The starting design is an antibody Fv modelled against a MerR family DNA-binding transcriptional regulator from Phyllobacteriaceae. All binding effects and structures described here are predicted by computation, and none is measured.

Target sequence: MHPDTHTGNLIGLVRDEAGNDAETMYRIGELSREFNVTLRTLRFYEDRKLLSPKRVGSTRLYSAADRERLKLILLAKRSGFSLSEIEEILEVNDQDHLTRDATEKLISKFKRQVGVLSDQKKEIDEALDEISETISYLESQL

Starting Fv: VH: EVQLVESGGGLVQPGGSLRLSCAASEISRGINLMRWVRQAPGKGLEWVSDIIDPGQTYYADSVKGRFSISRDNSKNTMYLQMSDLRAEDTAVYYCARESNSDKDIHTVWGQGTTVTVSS VL: DIQMTQSPASLSASVGDRVTISCQASQDIDDELNWYQHKPGRAPKLLIFDASRLNTGVPSRFSGSGSGTHFTLTISSLQPEDIATYYCLQPSSNSETFGGGTKVEIK

Here is the predicted structure of the unmutated complex.
């Protein structure tokens, strides 16, 4: 994990903060290299309509907006959301501004995910404790 | 119908410079990609460089730092500035333009211009 | 860079024969592969893009298949006008790579 990697705000792109109409386009290999994802993964996100590259000749070109969407997709995936949950989050993120109802639905979804992740952390912590005890025992037998 | 015509090839000594031109017969609408591809005598095709709207450039490792691709939209012309030329740069140089047409890829190529790097 | 290895380097076949040309990528490129036909004295021609999609105007005897690292171009019934050198190309990275080419001749 890069300590300098910016983890995007899942909703922070609603405003026109990016300075935006960046005309820079990215090839699939550039995004693959930057985010350490396979070309197959990027093509899968396109097939699921999570990314919408333009085609110029035989080349797929992703916009600056697509690059920001990819950041959000990867953050949500890393946070344990399913693909269909990611699709829902992106639909809300595509709005110019959040409604009260959309905000409340996102809060509920994120709260549920915090619970899931907390349970997983607890299980990992327990496994680490067990392994540490096993190591201590084995070292005592030397 | 769009036509591409390359020019500027010729004989040059190692270390020399040339500028290739690729003139298009019509202004392109929308985003397009233009490229240079070369073929050395007895060899296969080798990609050299791309320029993609609005101006992003890409180069093969073999020419990076020596070649510079550019475009002058007012003249509807793409250029390849070649510097520090070497014998392995001897080739026929083709320009091409790719764009979309409905659901297909529309590709136009020039006839090629020959660059010979020899003492 | 991604290396593209084509085989065979050349082949001869009779009119009507089924011809298969292989292209191997050094890493997974999904379906990001084009096939080009290059006849002497002419500009190259795009036959297939996205590994298997036939470009408009290309005869239906041409087909492409494959995904990942191994791809094939097939000519189901070779015709005299198919005499050419065929190249695969991966256009997906910052550096595009052609295969070495396959020269197809008629016996």
């Amino acid at each position: 994990m890069h300590p300098d990697t910016h983890t995007g705000n899942l909703i922070g792109l609603v405003r026109d903060e990016a300075g935006n109409d960046a005309e820079t386009m990215y090839r699939i290999g550039e995004l693959s290299r930057e985010f350490n994802v396979t070309l197959r993964t990027l093509r899968f996100y396109e097939d699921r309509k999570l990314l919408s590259p333009k085609r110029v000749g035989s080349t797929r070109l992703y916009s600056a907006a697509d690059r920001e969407r990819l950041k959000l997709i990867l953050l949500a995936k890393r946070s344990g959301f399913s693909l269909s949950e990611i699709e829902e989050i992106l639909e809300v993120n595509d709005q110019d501004h959040l409604t009260r109802d959309a905000t409340e639905k996102l809060i509920s979804k994120f709260k549920r995910q915090v619970g899931v992740l907390s349970d997983q952390k607890k299980e990992i912590d327990e496994a680490l404790d067990e392994i540490s005890e096993t190591i201590s025992y084995l070292e005592s037998q030397l | 119908e769009v036509q591409l015509v390359e020019s500027g090839g010729g004989l040059v000594q190692p270390g020399g410079s040339l500028r290739l031109s690729c003139a298009a017969s019509e202004i392109s609408r929308g985003i397009n990609l233009m490229r240079w591809v070369r073929q050395a005598p007895g060899k296969g095709l080798e990609w050299v460089s791309d320029i993609i709207d609005p101006g992003q450039t890409y180069y093969a490792d073999s020419v990076k730092g020596r070649f510079s691709i550019s475009r002058d939209n007012s003249k509807n012309t793409m250029y390849l500035q070649m510097s520090d030329l070497r014998a392995e740069d001897t080739a026929v140089y083709y320009c091409a333009r790719e764009s979309n047409s409905d659901k297909d890829i529309h590709t136009v190529w020039g006839q090629g211009t020959t660059v010979t790097v020899s003492s | 860079d991604i290396q593209m290895t084509q085989s065979p380097a050349s082949l001869s076949a009779s009119v009507g024969d089924r011809v298969t040309i292989s292209c191997q990528a050094s890493q997974d490129i999904d379906d990001e592969l084009n096939w080009y036909q290059h006849k002497p004295g002419r500009a190259p021609k795009l036959l297939i893009f996205d590994a298997s999609r036939l470009n408009t105007g290309v005869p239906s005897r041409f087909s492409g298949s494959g995904s990942g690292t191994h791809f094939t171009l097939t000519i189901s019934s070779l015709q005299p006008e198919d005499i050419a050198t065929y190249y695969c190309l991966q256009p997906s990275s910052n550096s595009e790579t052609f295969g070495g080419g396959t020269k197809v001749e008629i016996k």

Binder residues carry the prefix H: (heavy chain) or L: (light chain), target residues carry none, and numbering is sequential along each chain. The Fv sits on an arginine-rich surface. CDR-H3 covers the G57–S58 turn between two strands, CDR-H2 lies along the T24–R27 loop, and CDR-L3 meets R27 and the helical residues G29 and E30. Acidic side chains, mostly from the light chain, pair with R27, R40, R43, R55 and R60. Each candidate is made from, and compared with, the best design so far, called the template.

In terms of predicted binding, H:I105Y/L:D50L/L:E96K is a step backward from the starting template. In the template, H:I105 rests against G57 and S58, L:D50 forms salt bridges with R55 and R60, and L:E96 pairs with R27. The candidate has no reliable pose, so its contacts are unknown. Removing one acid and reversing the charge of another plausibly suits this basic surface poorly, although the tyrosine may also contribute.

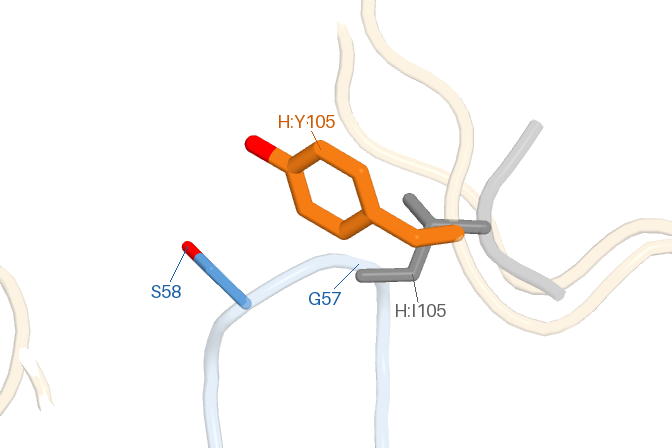
H:I105Y beside G57 and S58, with the old side chain in gray, the new one in orange and target residues in blue. The close-ups each come from a single predicted structure, whose polar contacts are dashed; only those that persist from model to model count as bonds in the text.

With L:P91I, binding to the target rises, per the model. The CDR-L3 proline only grazes R27, whereas isoleucine lies against S58 and T59. L:D28 and L:D30 also reach L39, and the L:N94 backbone hydrogen bonds to E30, while H:Y58 loses its contacts with R27 and E30. The branched nonpolar side chain probably fills space beside the turn, and replacing proline may let the loop settle differently. This candidate becomes the template.

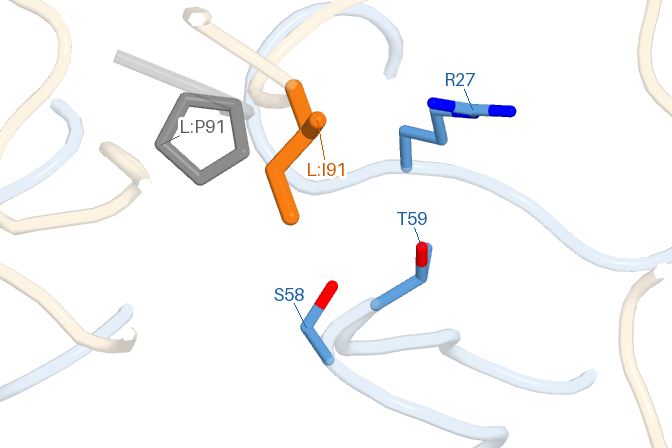
L:P91I with R27, S58 and T59.

Introduced into this template, L:S92V is a neutral change for predicted binding. Both residues make a backbone-to-backbone hydrogen bond with G29, and valine adds nonpolar contact with L39. H:Y58 regains E30, but L:D28 leaves L39, L:E32 loses packing against R60 and H:I52 leaves V56. Gains and losses appear to cancel, and the mutation is not retained.

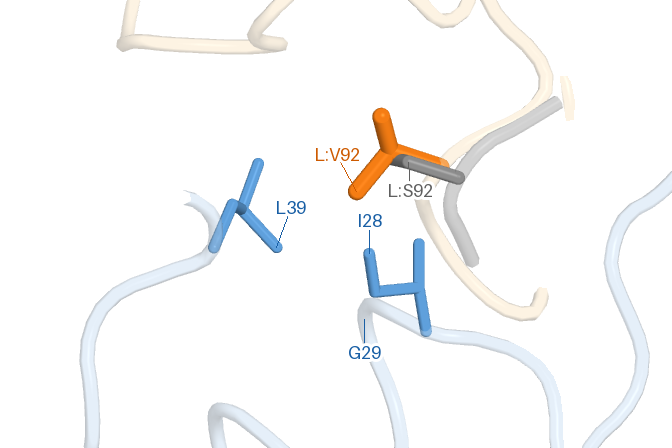
L:S92V with I28, G29 and L39.

For computed binding, H:L33Y/H:I105V is a large step backward. In CDR-H1, tyrosine turns the leucine's slight contact with V56 and T59 into closer packing and adds a hydrogen bond to R27. Valine at H:105 still covers G57 and S58. These contacts do not explain the loss, which cannot be assigned to either mutation. The template stands.

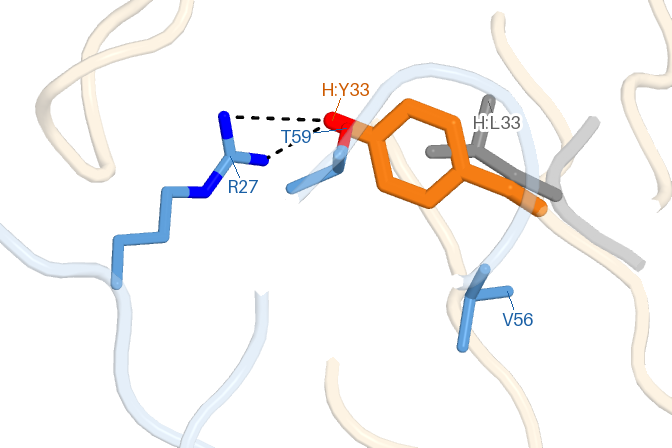
H:L33Y with R27, V56 and T59.

With L:I29Y/L:I91S/L:N94Y, modelled binding drops sharply. In the template, L:I29 brushes L39, L:I91 sits against S58 and T59, and L:N94 contacts E30 through packing and a backbone hydrogen bond. No dependable pose emerges for the candidate. Serine probably gives up the isoleucine's packing, and either tyrosine could disturb its loop, but the effects are not separable. The candidate is discarded.

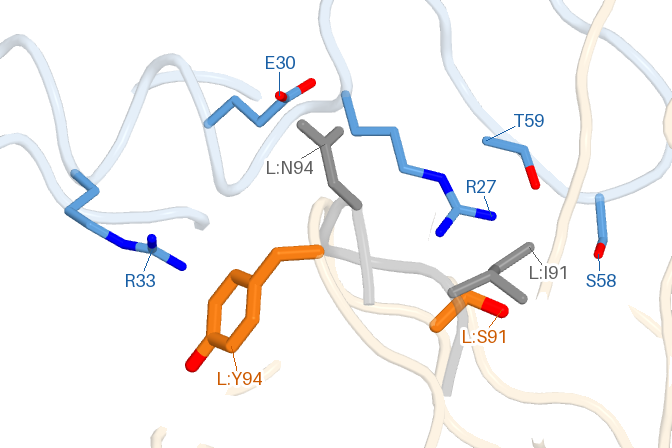
L:N94Y and L:I91S with R27, E30, R33, S58 and T59.

Introduced together, H:Q56N/L:S92V is an improvement for predicted binding. Glutamine in CDR-H2 only skims E23, T24 and M25 in the template, while the shorter asparagine hydrogen bonds to the M25 backbone. Valine again keeps the G29 bond and touches L39 as L:D28 withdraws from it. Because L:S92V alone is neutral on the same template, the gain points to H:Q56N, by itself or in concert with valine. Both are carried forward.

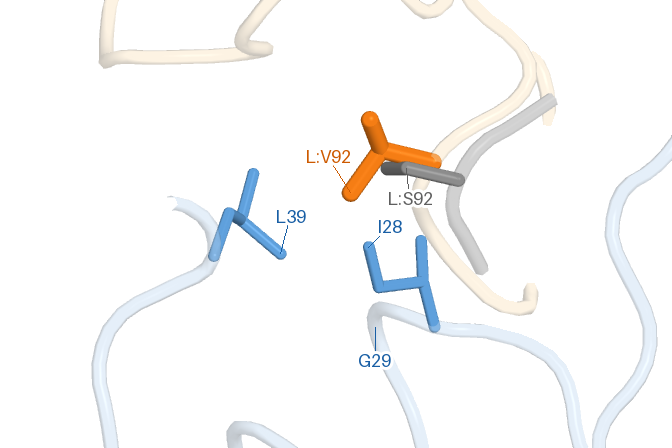
L:S92V with I28, G29 and L39.

In terms of predicted binding, H:N56M/L:D30W/L:N34Y falls far behind the template. The replaced residues all make polar contacts: H:N56 with the M25 backbone, L:D30 with R43 and L:N34 with S58. The candidate cannot be placed with confidence. Exchanging these small polar groups for larger, more hydrophobic ones may both remove bonds and crowd the interface, with no single culprit identifiable. None is kept.

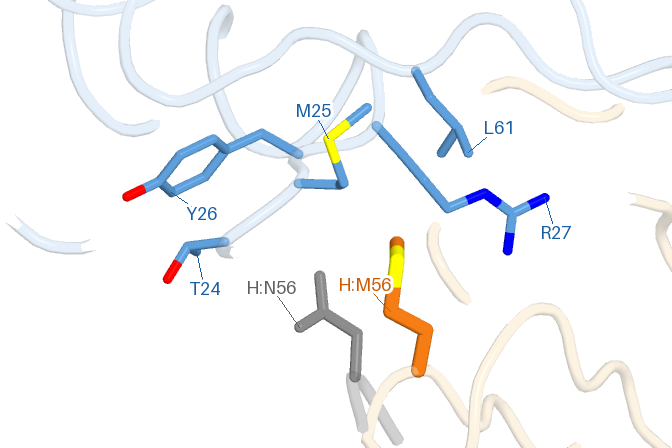
H:N56M with T24, M25, Y26, R27 and L61.

With H:E98N/H:S99T/H:N100Y, binding holds steady, per the model. In CDR-H3, the hydrogen bonds from H:E98 to S58 give way to asparagine contacts with V56 and G57. H:T99 makes a backbone bond with G57, which serine only approaches, and H:Y100 lies against K54 instead of along R55–G57. H:I31 gains M25 and L61, but the bonds from H:N56 to M25 and L:V92 to G29 disappear. This looks like an alternative arrangement of similar merit, and the template is unchanged.

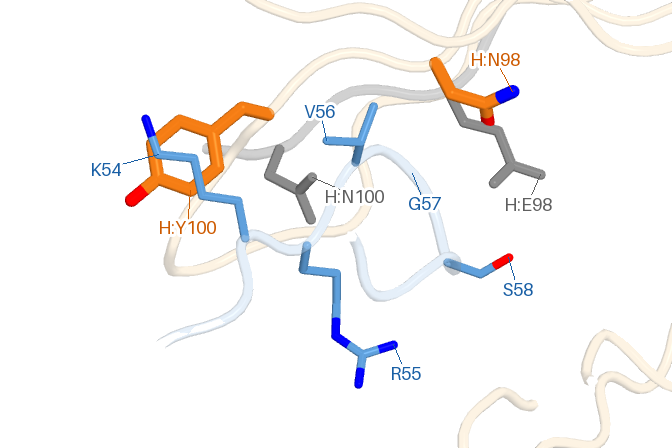
H:N100Y and H:E98N with K54 through S58, the old binder overlaid on the new pose.

Introduced into the template, H:N100H/L:D31G is a major setback for computed binding. H:N100 lies along R55–G57 and hydrogen bonds to the G57 backbone, whereas histidine keeps only the R55 contact. Glycine removes the salt bridges from L:D31 to R43 and R60, although L:E32 picks up R43. Since the preceding candidate replaces H:N100 without net loss, the missing acid is the likelier cause, but it is not isolated. The pair is dropped.

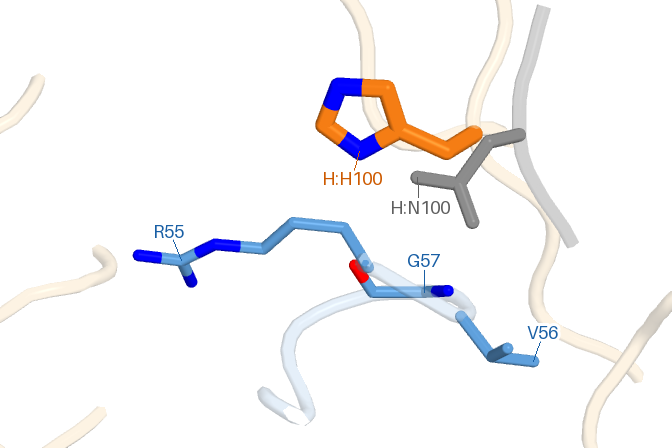
H:N100H with R55, V56 and G57.

For predicted binding, L:I91Q/L:V92F is a large step backward. Glutamine trades the isoleucine's packing against S58 for hydrogen bonds to S58 and T59. Phenylalanine retains the G29 bond and L39 contact and extends over I28 and G29. The added contacts do not account for the result, though burying a polar amide or fitting a ring against the helix could be costly. The template remains.

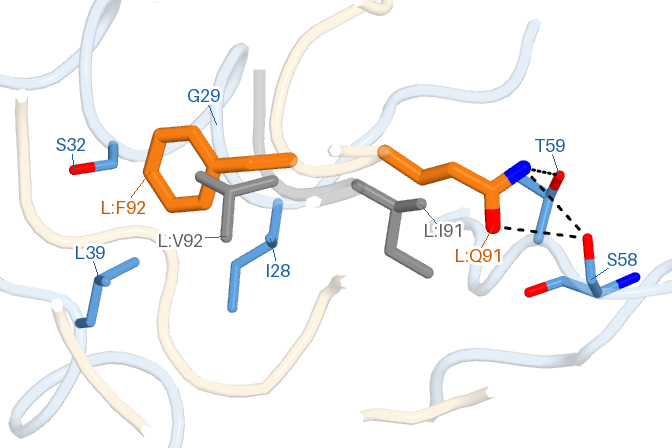
L:V92F and L:I91Q with I28, G29, S32, L39, S58 and T59.

With H:S28P/H:Y58H/L:S93T, modelled binding rises. Neither serine nor proline at H:28 contacts the target steadily, and histidine at H:58 makes less contact with R27 than tyrosine does. L:T93 hydrogen bonds to R27 through its backbone, where serine is barely in contact. Elsewhere H:R35 bonds to T59, H:N100 bonds to the R55 backbone, and L:F49 meets S58 as L:I91 leaves it. Proline and threonine may restrict their loops favorably, but no mutation can be credited individually. All three enter the template.

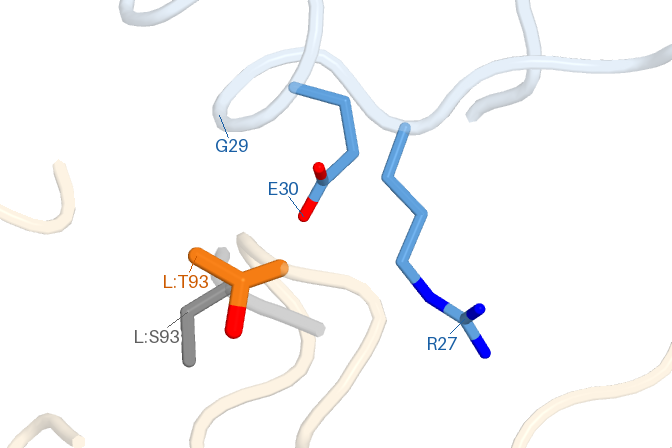
L:S93T with R27, G29 and E30.

Introduced into the updated template, H:L33F/H:D50V is a neutral change for predicted binding. Phenylalanine keeps the leucine's contact with T59 and reaches R27, while valine gives up the aspartate's salt bridge with R27. The H:R35 bond to T59 is also lost. Ring contact with the arginine may offset the missing charge, and aromatic size at H:33 is evidently not always harmful. The pair is not adopted.

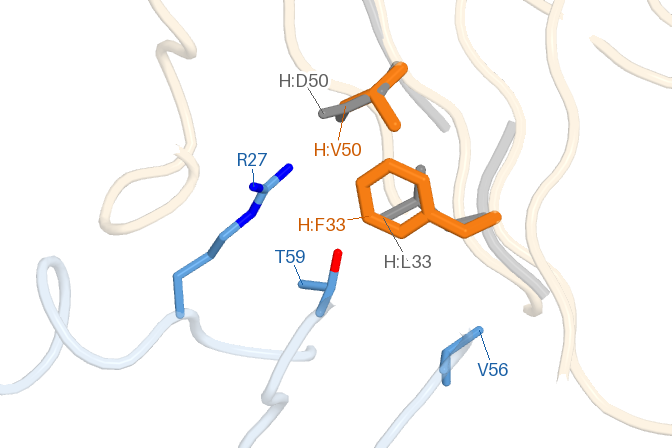
H:L33F and H:D50V with R27, V56 and T59.

In terms of computed binding, L:D30Y is neither a gain nor a loss. Aspartate touches L39 and pairs with R43, whereas tyrosine lies across L39, R40 and R43. L:E32 forms a salt bridge with R43, and L:D31 loses its bridge to R60. Broader packing and a neighboring acid seem to compensate for the lost charge. The template keeps aspartate.

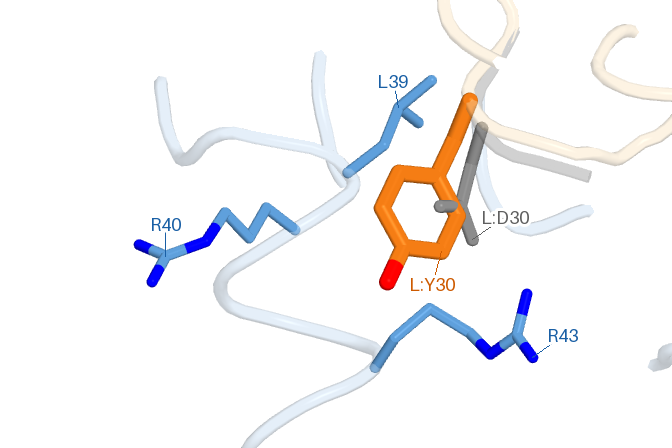
L:D30Y with L39, R40 and R43.

With H:N56L/L:V92W, binding drops steeply, per the model. Leucine touches M25 but lacks the asparagine's hydrogen bond to its backbone and its contact with T24. Tryptophan preserves the G29 bond and spreads over G29, S32 and L39, while H:I52 leaves M25 and H:R35 loses T59. The missing amide, the bulky ring or both may be responsible. The candidate is set aside.

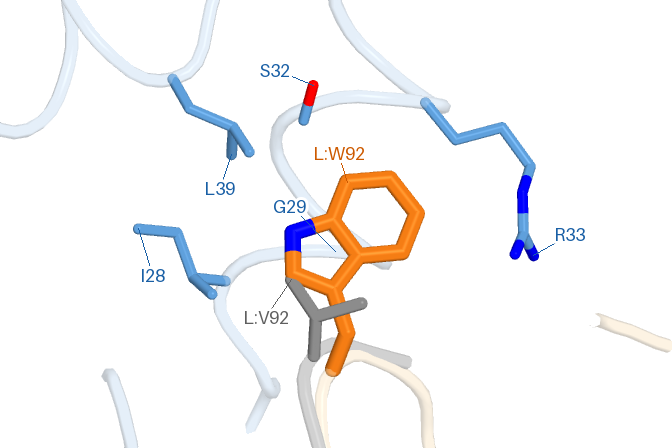
L:V92W with I28, G29, S32, R33 and L39.

The best design overall carries H:S28P/H:Q56N/H:Y58H/L:P91I/L:S92V/L:S93T. It is predicted to bind far better than the start, with moderate confidence in the modelled interface.

Final Fv: VH: EVQLVESGGGLVQPGGSLRLSCAASEIPRGINLMRWVRQAPGKGLEWVSDIIDPGNTHYADSVKGRFSISRDNSKNTMYLQMSDLRAEDTAVYYCARESNSDKDIHTVWGQGTTVTVSS VL: DIQMTQSPASLSASVGDRVTISCQASQDIDDELNWYQHKPGRAPKLLIFDASRLNTGVPSRFSGSGSGTHFTLTISSLQPEDIATYYCLQIVTNSETFGGGTKVEIK

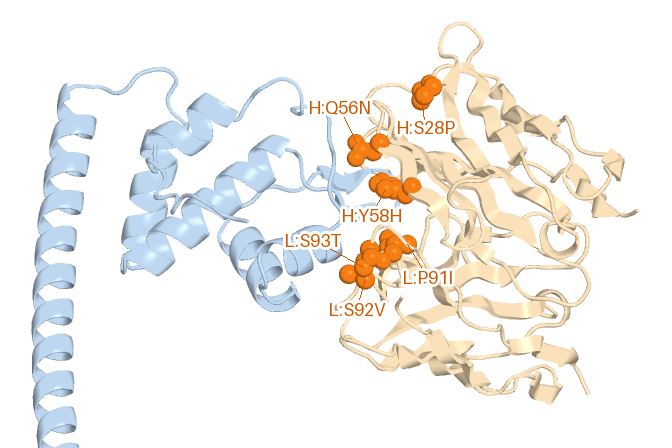
The final complex, with the target in pale blue, the binder in pale orange and side chains that differ from the start as orange spheres.

The predictions favor a binder that meets this target's arginines with acids and its exposed backbone with compact polar groups. L:D31, L:E32, L:D50 and L:E96 face R43, R60, R55 and R27, and candidates that remove any of L:D31, L:D50 or L:E96 fare worse, always alongside other mutations. The acids at L:30 and H:50 appear replaceable when an aromatic ring contacts the same arginine. Asparagine is favored at H:56, against the M25 backbone. The R55–T59 segment is held by H:E98, H:N100, H:I105 and L:N34, although CDR-H3 tolerates one alternative arrangement. In CDR-L3, the predictions favor isoleucine at L:91 beside T59, a small residue at L:92 with its backbone bonded to G29, and backbone bonds from L:T93 to R27 and L:N94 to E30. On the evidence of combined mutations, they disfavor polar residues at L:91, large rings at L:92, hydrophobic residues at H:56 and a positive charge at L:96. Extra contacts alone do not reliably improve predicted binding at this site.